Engineer: The target is a DUF4296 domain-containing protein from Marinoscillum, possibly a single domain of it: MKKSFFVILIVLLGSCSKKQTEIPADVLSHDQMVRVLIEVHLLEAKVKKLYIKGDSSQKVYNHFEKMLFEEQEITREQYRRSMEFYVEEIENYKAIYDEVVDSLLARQKAKDIR

The starting nanobody, numbered sequentially along its chain, is: QLQLVETGGGLVKPGGSLRLSCVVSGFIPSNSFMAWVRQAPGKELEWVSTIVWGDGDTYYEDSVRGRFTISTDNAKNTLYLQMSSLKPEDTAVYYCARFSLRDILQGDGLDPWGQGTQVTVSS

This is the structural model for those sequences.
Amino acid sequence: MKKSFFVILIVLLGSCSKKQTEIPADVLSHDQMVRVLIEVHLLEAKVKKLYIKGDSSQKVYNHFEKMLFEEQEITREQYRRSMEFYVEEIENYKAIYDEVVDSLLARQKAKDIR
Amino acid sequence: QLQLVETGGGLVKPGGSLRLSCVVSGFIPSNSFMAWVRQAPGKELEWVSTIVWGDGDTYYEDSVRGRFTISTDNAKNTLYLQMSSLKPEDTAVYYCARFSLRDILQGDGLDPWGQGTQVTVSS
């Protein structure tokens, strides 16, 4: 099929890549950053529902955050550097945050339909 | 289905001791957190202590640190709260709860509390 060759070429050219800035090897990709931030925000919100006061709330959060990073196969240092990288360009940080918000709203909608 | 049953409450004088038990029916995944929370009459729920099930770190509310000890007995599927140097402000219904990272992140939050056990510290 001769048009399969053109379709493959068009898909590569037509990916209209909003040229992604080159990302350092120790920085999370855009999609990884969105996934991690969704879970970090959920964790923060849910830990507050445990009614833990004072410094103990932060200690419990830190323990869960460590488990979250282990599950995601990332380090806290990678997370820190990634935050530093993405906040340098407000448009990039806003794009990540908008996806995070959209995903959290979609999860709430799915829960309500259930 | 996880079920939690708290026992061991009662009336005790200030300075006294009690040991609360929470018998857990069902499977407890490793790295689950178990907690004691309490509610005094007309007050909001207050977290007391947390332990990672089996062999984990312990965490205490500042007002109970040094007086309360959380522990587990895996063979009996039981969570304990050893309370000593009890004060009138420790008067509350005490509940146990289990939670895990997955349960928190999936949006259902904590498993249901048990019915609780009343602790009354009074002269």

Where do they meet?

Analyst: On a mostly helical surface. The binder's CDR3 covers a hydrophobic patch including target L42, L43, L50, F64 and L68. CDR1 and CDR2 gather around target H63, and framework W47 rests on target I52 and S56. All structures and binding changes here come from computation, not measurement.

Engineer: What does L110F do in CDR3?

Analyst: Predicted binding is about the same. Binder L110 touches target L50, but the phenylalanine has no reliable placement to compare. Leucine stays.

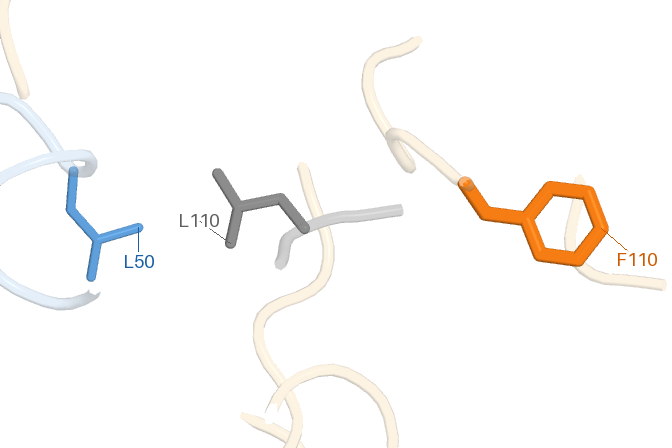
L110F, overlaid on the earlier pose near target L50, with the old side chain gray, the new one orange and the target blue. Dashes in these pictures mark polar contacts in a single prediction; the text goes by what most predictions agree on, which may be fewer bonds.

Engineer: And F33L+F99L?

Analyst: This mutant is predicted to bind more tightly and becomes the best design so far. In CDR1, residue 33 keeps target H63 and F64 and trades M67 for V60. In CDR3, residue 99 keeps target F64 but leaves L50. Binder N31 gains a backbone hydrogen bond to target H63. Smaller hydrophobic side chains may fit better, though neither substitution can be credited alone.

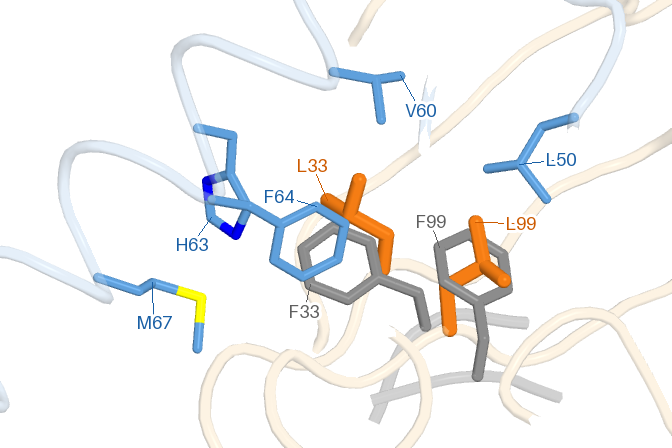
F33L+F99L with target L50, V60, H63, F64 and M67.

Engineer: What about V52Y in CDR2?

Analyst: Expected affinity hardly moves. Tyrosine keeps valine's contact with target H63 and adds a hydrogen bond to it, without evident benefit. Valine stays.

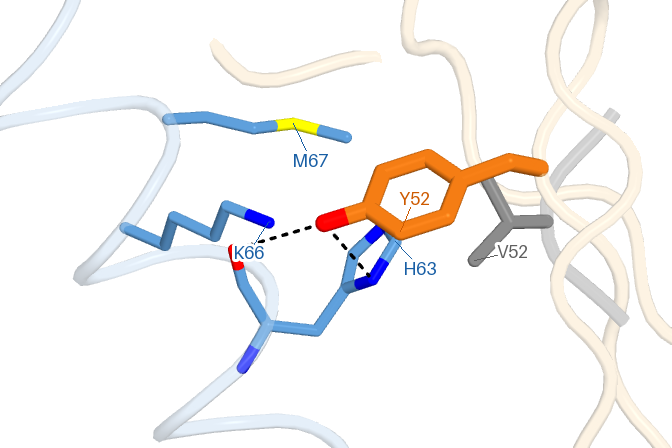
V52Y beside target H63, K66 and M67.

Engineer: How does L99E fare?

Analyst: It is expected to reduce affinity sharply. Binder L99 lies against target F64, while glutamate cannot be placed reliably. A charge is probably costly in such hydrophobic surroundings.

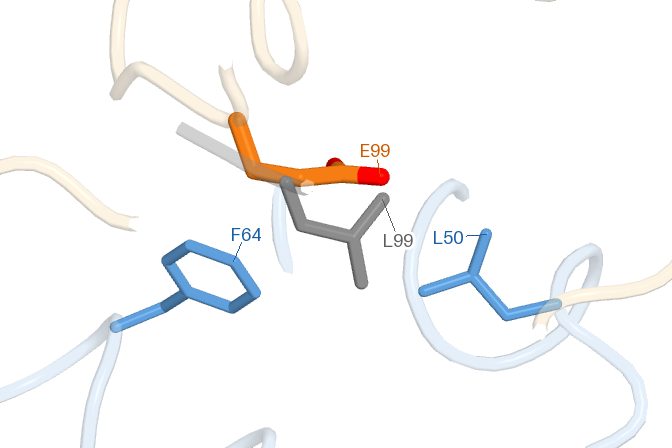
L99E near target L50 and F64.

Engineer: And S100I+L110Y, both in CDR3?

Analyst: Predicted binding is weaker. The tyrosine touches target L50 and Y51 and hydrogen-bonds to the L50 backbone, while isoleucine loses serine's faint contact with target F64. The binder shifts, gaining framework contacts, but its N31 and L101 leave target M67 and its L33 leaves target V60. Those losses may outweigh the gains.

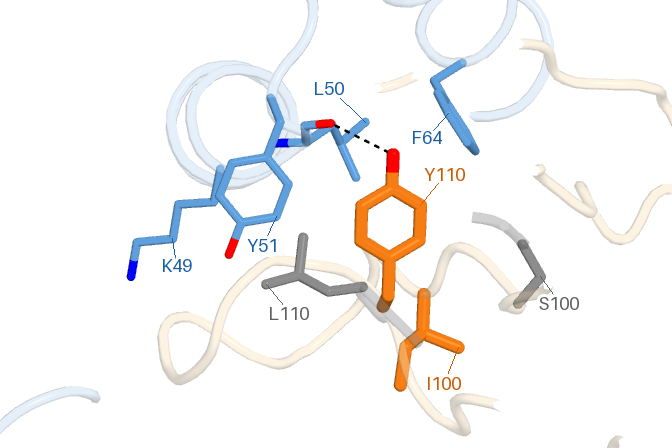
S100I+L110Y with target K49, L50, Y51 and F64.

Engineer: What does S100M do?

Analyst: It leaves predicted binding essentially unchanged. Methionine, like serine, only grazes target F64, and it is not kept.

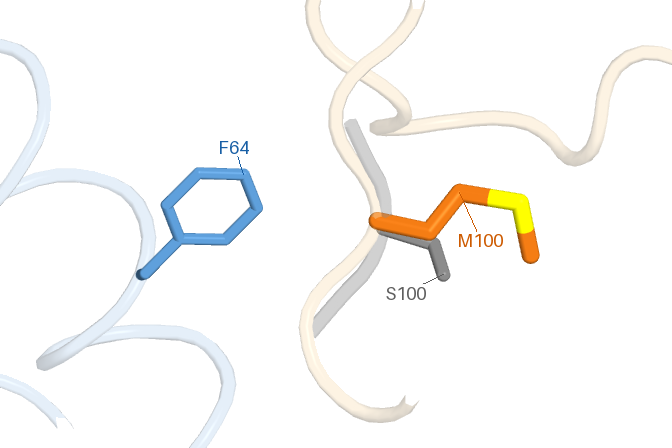
S100M near target F64.

Engineer: How about L33Y+G107M?

Analyst: The pair is predicted to diminish binding greatly. Binder L33 sits against target V60, H63 and F64, and G107 brushes target K46 and K111. Neither replacement has a dependable pose. Tyrosine may crowd its site, but methionine could contribute too.

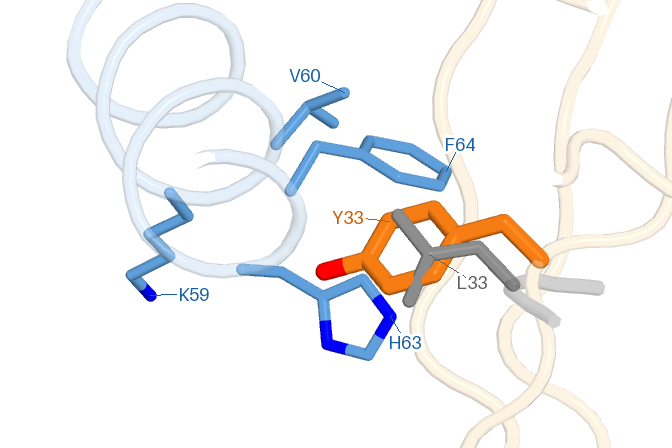
L33Y among target K59, V60, H63 and F64.

Engineer: And L105W+L110F?

Analyst: This mutant is predicted to bind far more weakly. Binder L105 rests on target L42 and L43, and binder L110 on target L50. Where the new rings go is uncertain, so excess bulk is only a possible cause.

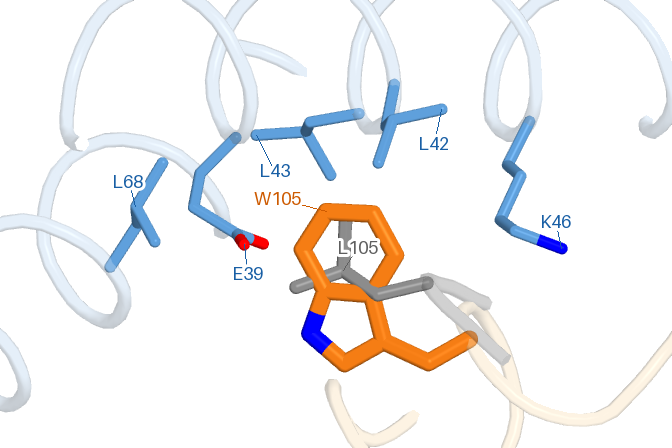
L105W with target E39, L42, L43, K46 and L68.

Engineer: What happens with Y59D+L101F?

Analyst: It is expected to reduce affinity. Binder Y59 lies along target K59, and binder L101 meets target F64, M67 and L68. The replacements cannot be positioned with confidence, leaving the cause unresolved.

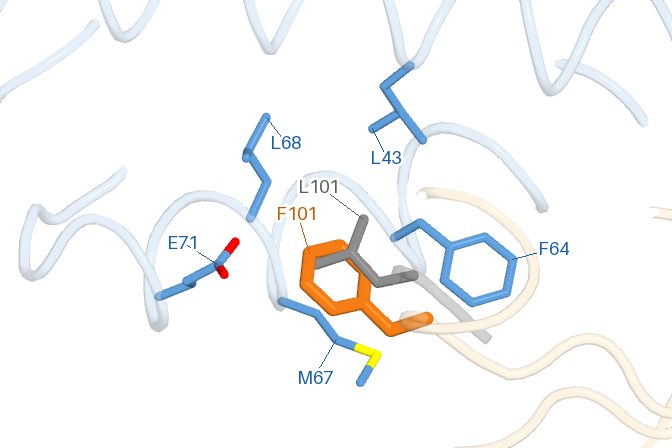
L101F with target L43, F64, M67, L68 and E71.

Engineer: And Q106E+G107R in CDR3?

Analyst: The pair is predicted to boost binding and joins the best design so far. Residue 106 has no stable target contact before or after. Where G107 only skims target K46 and K111, R107 makes a backbone hydrogen bond to K46. The loop may be better positioned, but either substitution could be responsible.

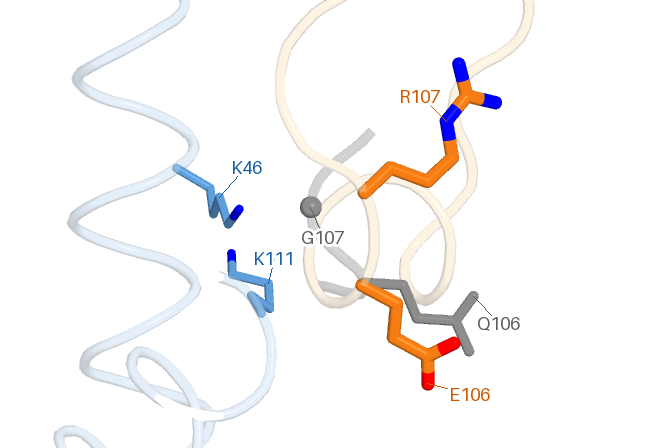
Q106E+G107R near target K46 and K111.

Engineer: What does Y59N do in CDR2?

Analyst: Predicted affinity holds level. Tyrosine's packing against target K59 gives way to light contact with S56 and K59, suggesting the ring is dispensable. Tyrosine is retained.

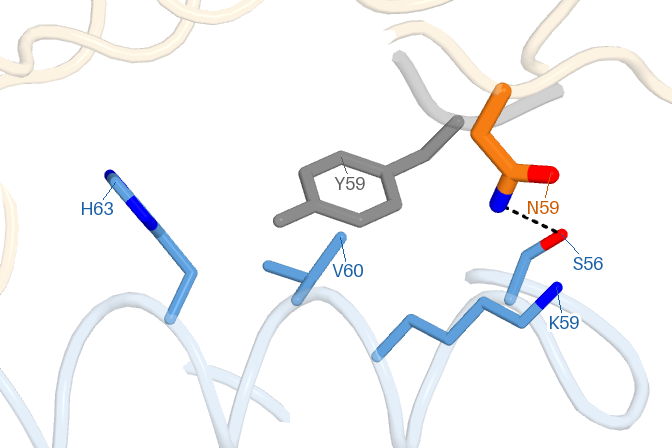
Y59N beside target S56, K59, V60 and H63.

Engineer: And Y59N+R102Y?

Analyst: Predicted binding is weaker. In CDR3, R102 forms salt bridges with target E39 and E71, whereas tyrosine finds no lasting contact. Binder R107 also loses its hydrogen bond to target K46. Since Y59N alone is neutral, R102Y is the likely cause, probably through lost charge pairing.

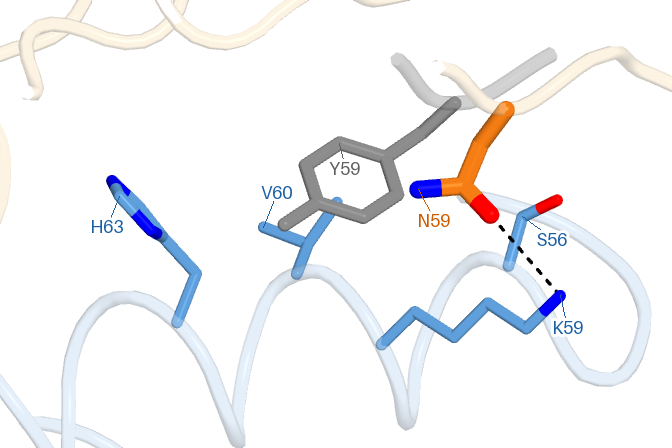
Y59N in the double mutant, with target S56, K59, V60 and H63.

Engineer: How does Y59E compare?

Analyst: No real change in affinity is expected. Glutamate keeps the contact with target K59 and adds a salt bridge, which may only repay the cost of shedding water. It is not carried forward.

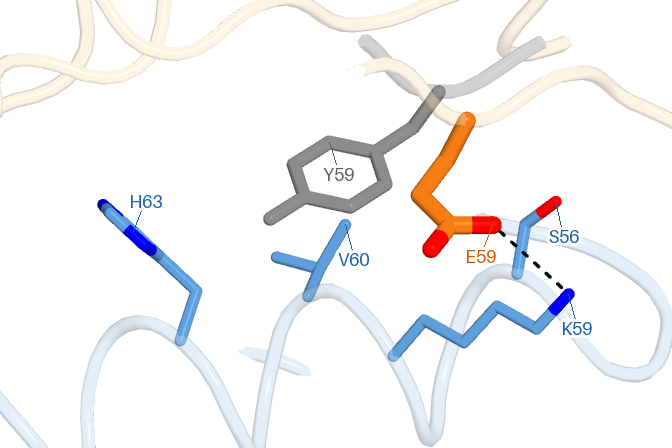
Y59E near target S56, K59, V60 and H63.

Engineer: What about L110F on the best design so far?

Analyst: Here it is expected to enhance affinity, and it is kept. Binder L110 has no steady contact in this design, while phenylalanine reaches target L50 and I52. Binder W47, L101 and I104 gain target S56, E71 and L50 respectively, although binder L99 loosens from target F64. The same substitution is neutral in the starting design, so its value seems to depend on the surrounding residues.

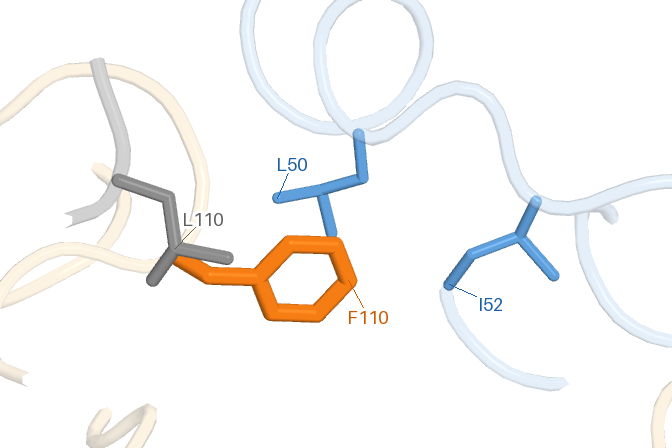
L110F with target L50 and I52.

Engineer: And S30V+L33W in CDR1?

Analyst: Predicted binding is much weaker. Tryptophan keeps target H63 but swaps V60 and F64 for M67, and valine loses serine's slight touch on M67. Binder N31 loses its hydrogen bond and packing, and binder D62 approaches the like-charged target D55. The large ring may unsettle the interface, though its effect is not isolated.

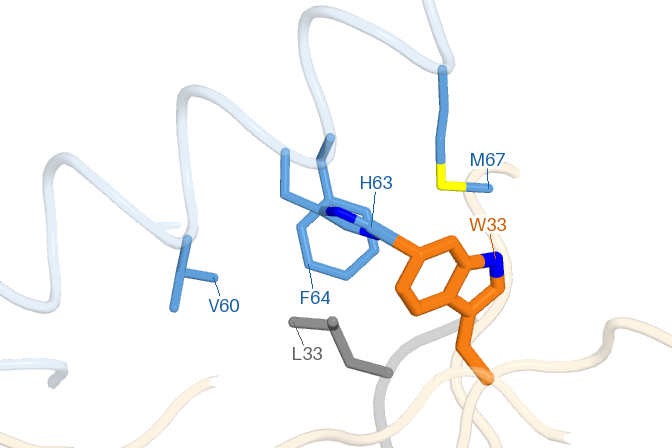
L33W among target V60, H63, F64 and M67.

Engineer: What does S100L do?

Analyst: It is predicted to diminish binding severely. Both side chains merely graze target F64, but binder N31 loses target M67 and binder I104 loses target L43. Since methionine is tolerated in an earlier design, branching may matter more than size.

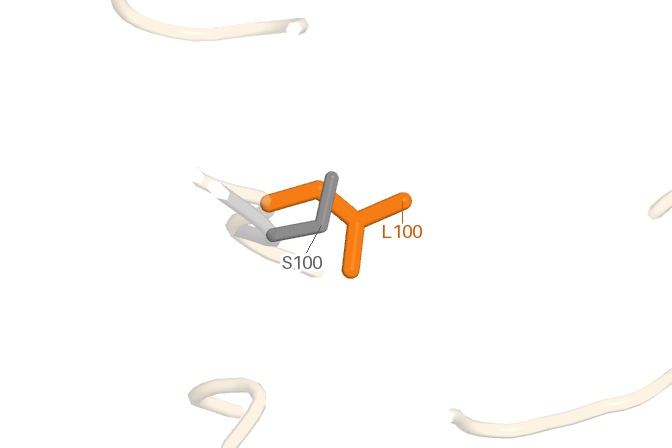
S100L, with no target residue close enough to be drawn.

Engineer: How about L99Y?

Analyst: This mutant is predicted to bind much more weakly. Either residue only brushes target L50 and F64. Binder I104 loses target L43, while binder N31 and D108 gain packing on target H63 and K49 respectively. These contacts do not explain so large a drop.

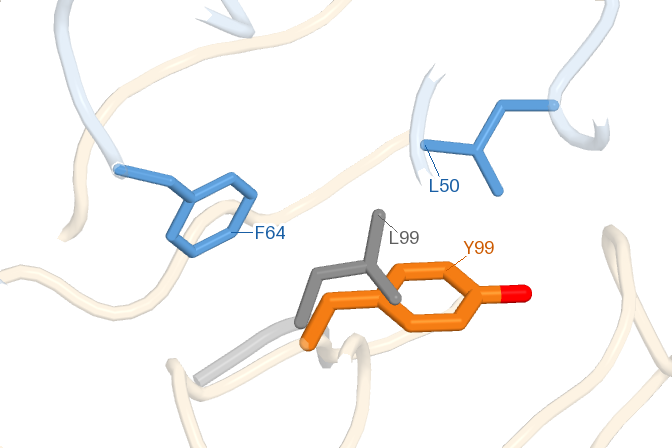
L99Y near target L50 and F64.

Engineer: And L33F+L99E?

Analyst: The pair is expected to reduce affinity greatly. The binder's leucines both lie near target F64, and neither replacement is reliably placed. Glutamate could suffice, given its earlier result alone.

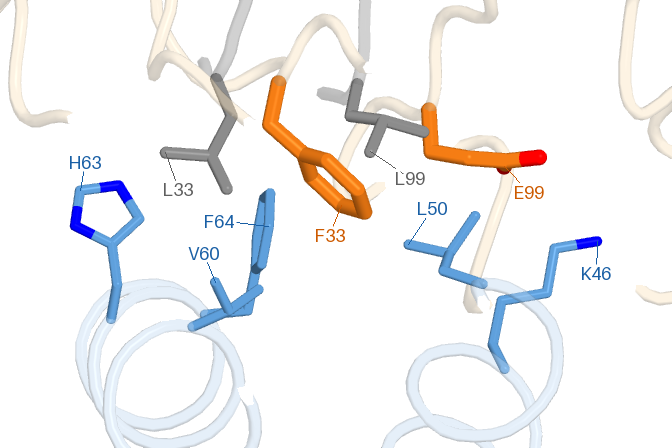
L33F+L99E with target K46, L50, V60, H63 and F64.

Engineer: What about V52T+F110W?

Analyst: Predicted binding is about equal, so neither is kept. Threonine preserves the contact with target H63. Tryptophan still covers target L50 and I52 and adds a hydrogen bond to the L50 backbone. Binder N31 gains packing against target H63 as binder L33 loses it.

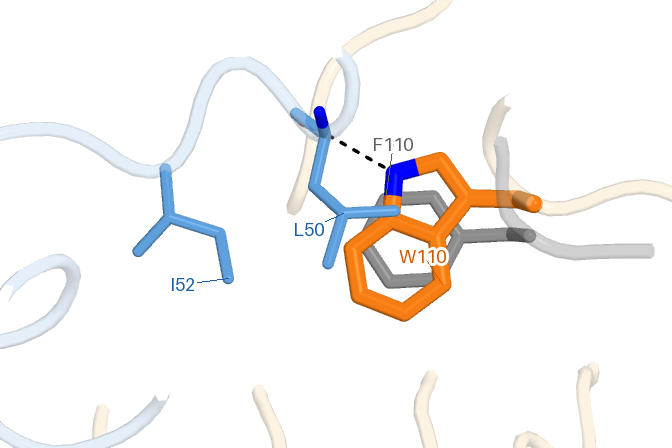
F110W beside target L50 and I52.

Engineer: Which design is best overall?

Analyst: The one carrying F33L+F99L+Q106E+G107R+L110F. It is predicted to bind far more tightly than the start, with moderate confidence in the modelled interface. Its sequence is: QLQLVETGGGLVKPGGSLRLSCVVSGFIPSNSLMAWVRQAPGKELEWVSTIVWGDGDTYYEDSVRGRFTISTDNAKNTLYLQMSSLKPEDTAVYYCARLSLRDILERDGFDPWGQGTQVTVSS

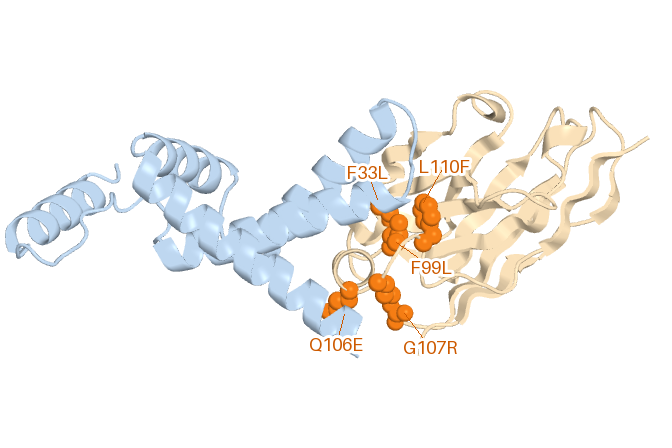
The final complex, with the target pale blue, the binder pale orange and side chains that differ from the start as orange spheres.

Engineer: So what does this target want from a binder?

Analyst: The predictions favor a hydrophobic core with polar support. Binder L101, I104 and L105 cover the patch around target L43 and F64. Leucine suits binder positions 33 and 99, and in that setting an aromatic residue at 110 reaches target L50 and I52.

Around the core, binder N31 and R107 make backbone hydrogen bonds to target H63 and K46 respectively, and binder D108 pairs with target K46 and K111. Arginine at binder 102 appears worth keeping near target E39 and E71. Binder positions 52 and 59 tolerate several side chains, but extra polar bonds there bring no predicted gain.

The predictions disfavor glutamate or tyrosine at binder 99 and leucine at 100. Large rings at 33, 101 and 105 also look risky, though that evidence comes only from paired substitutions.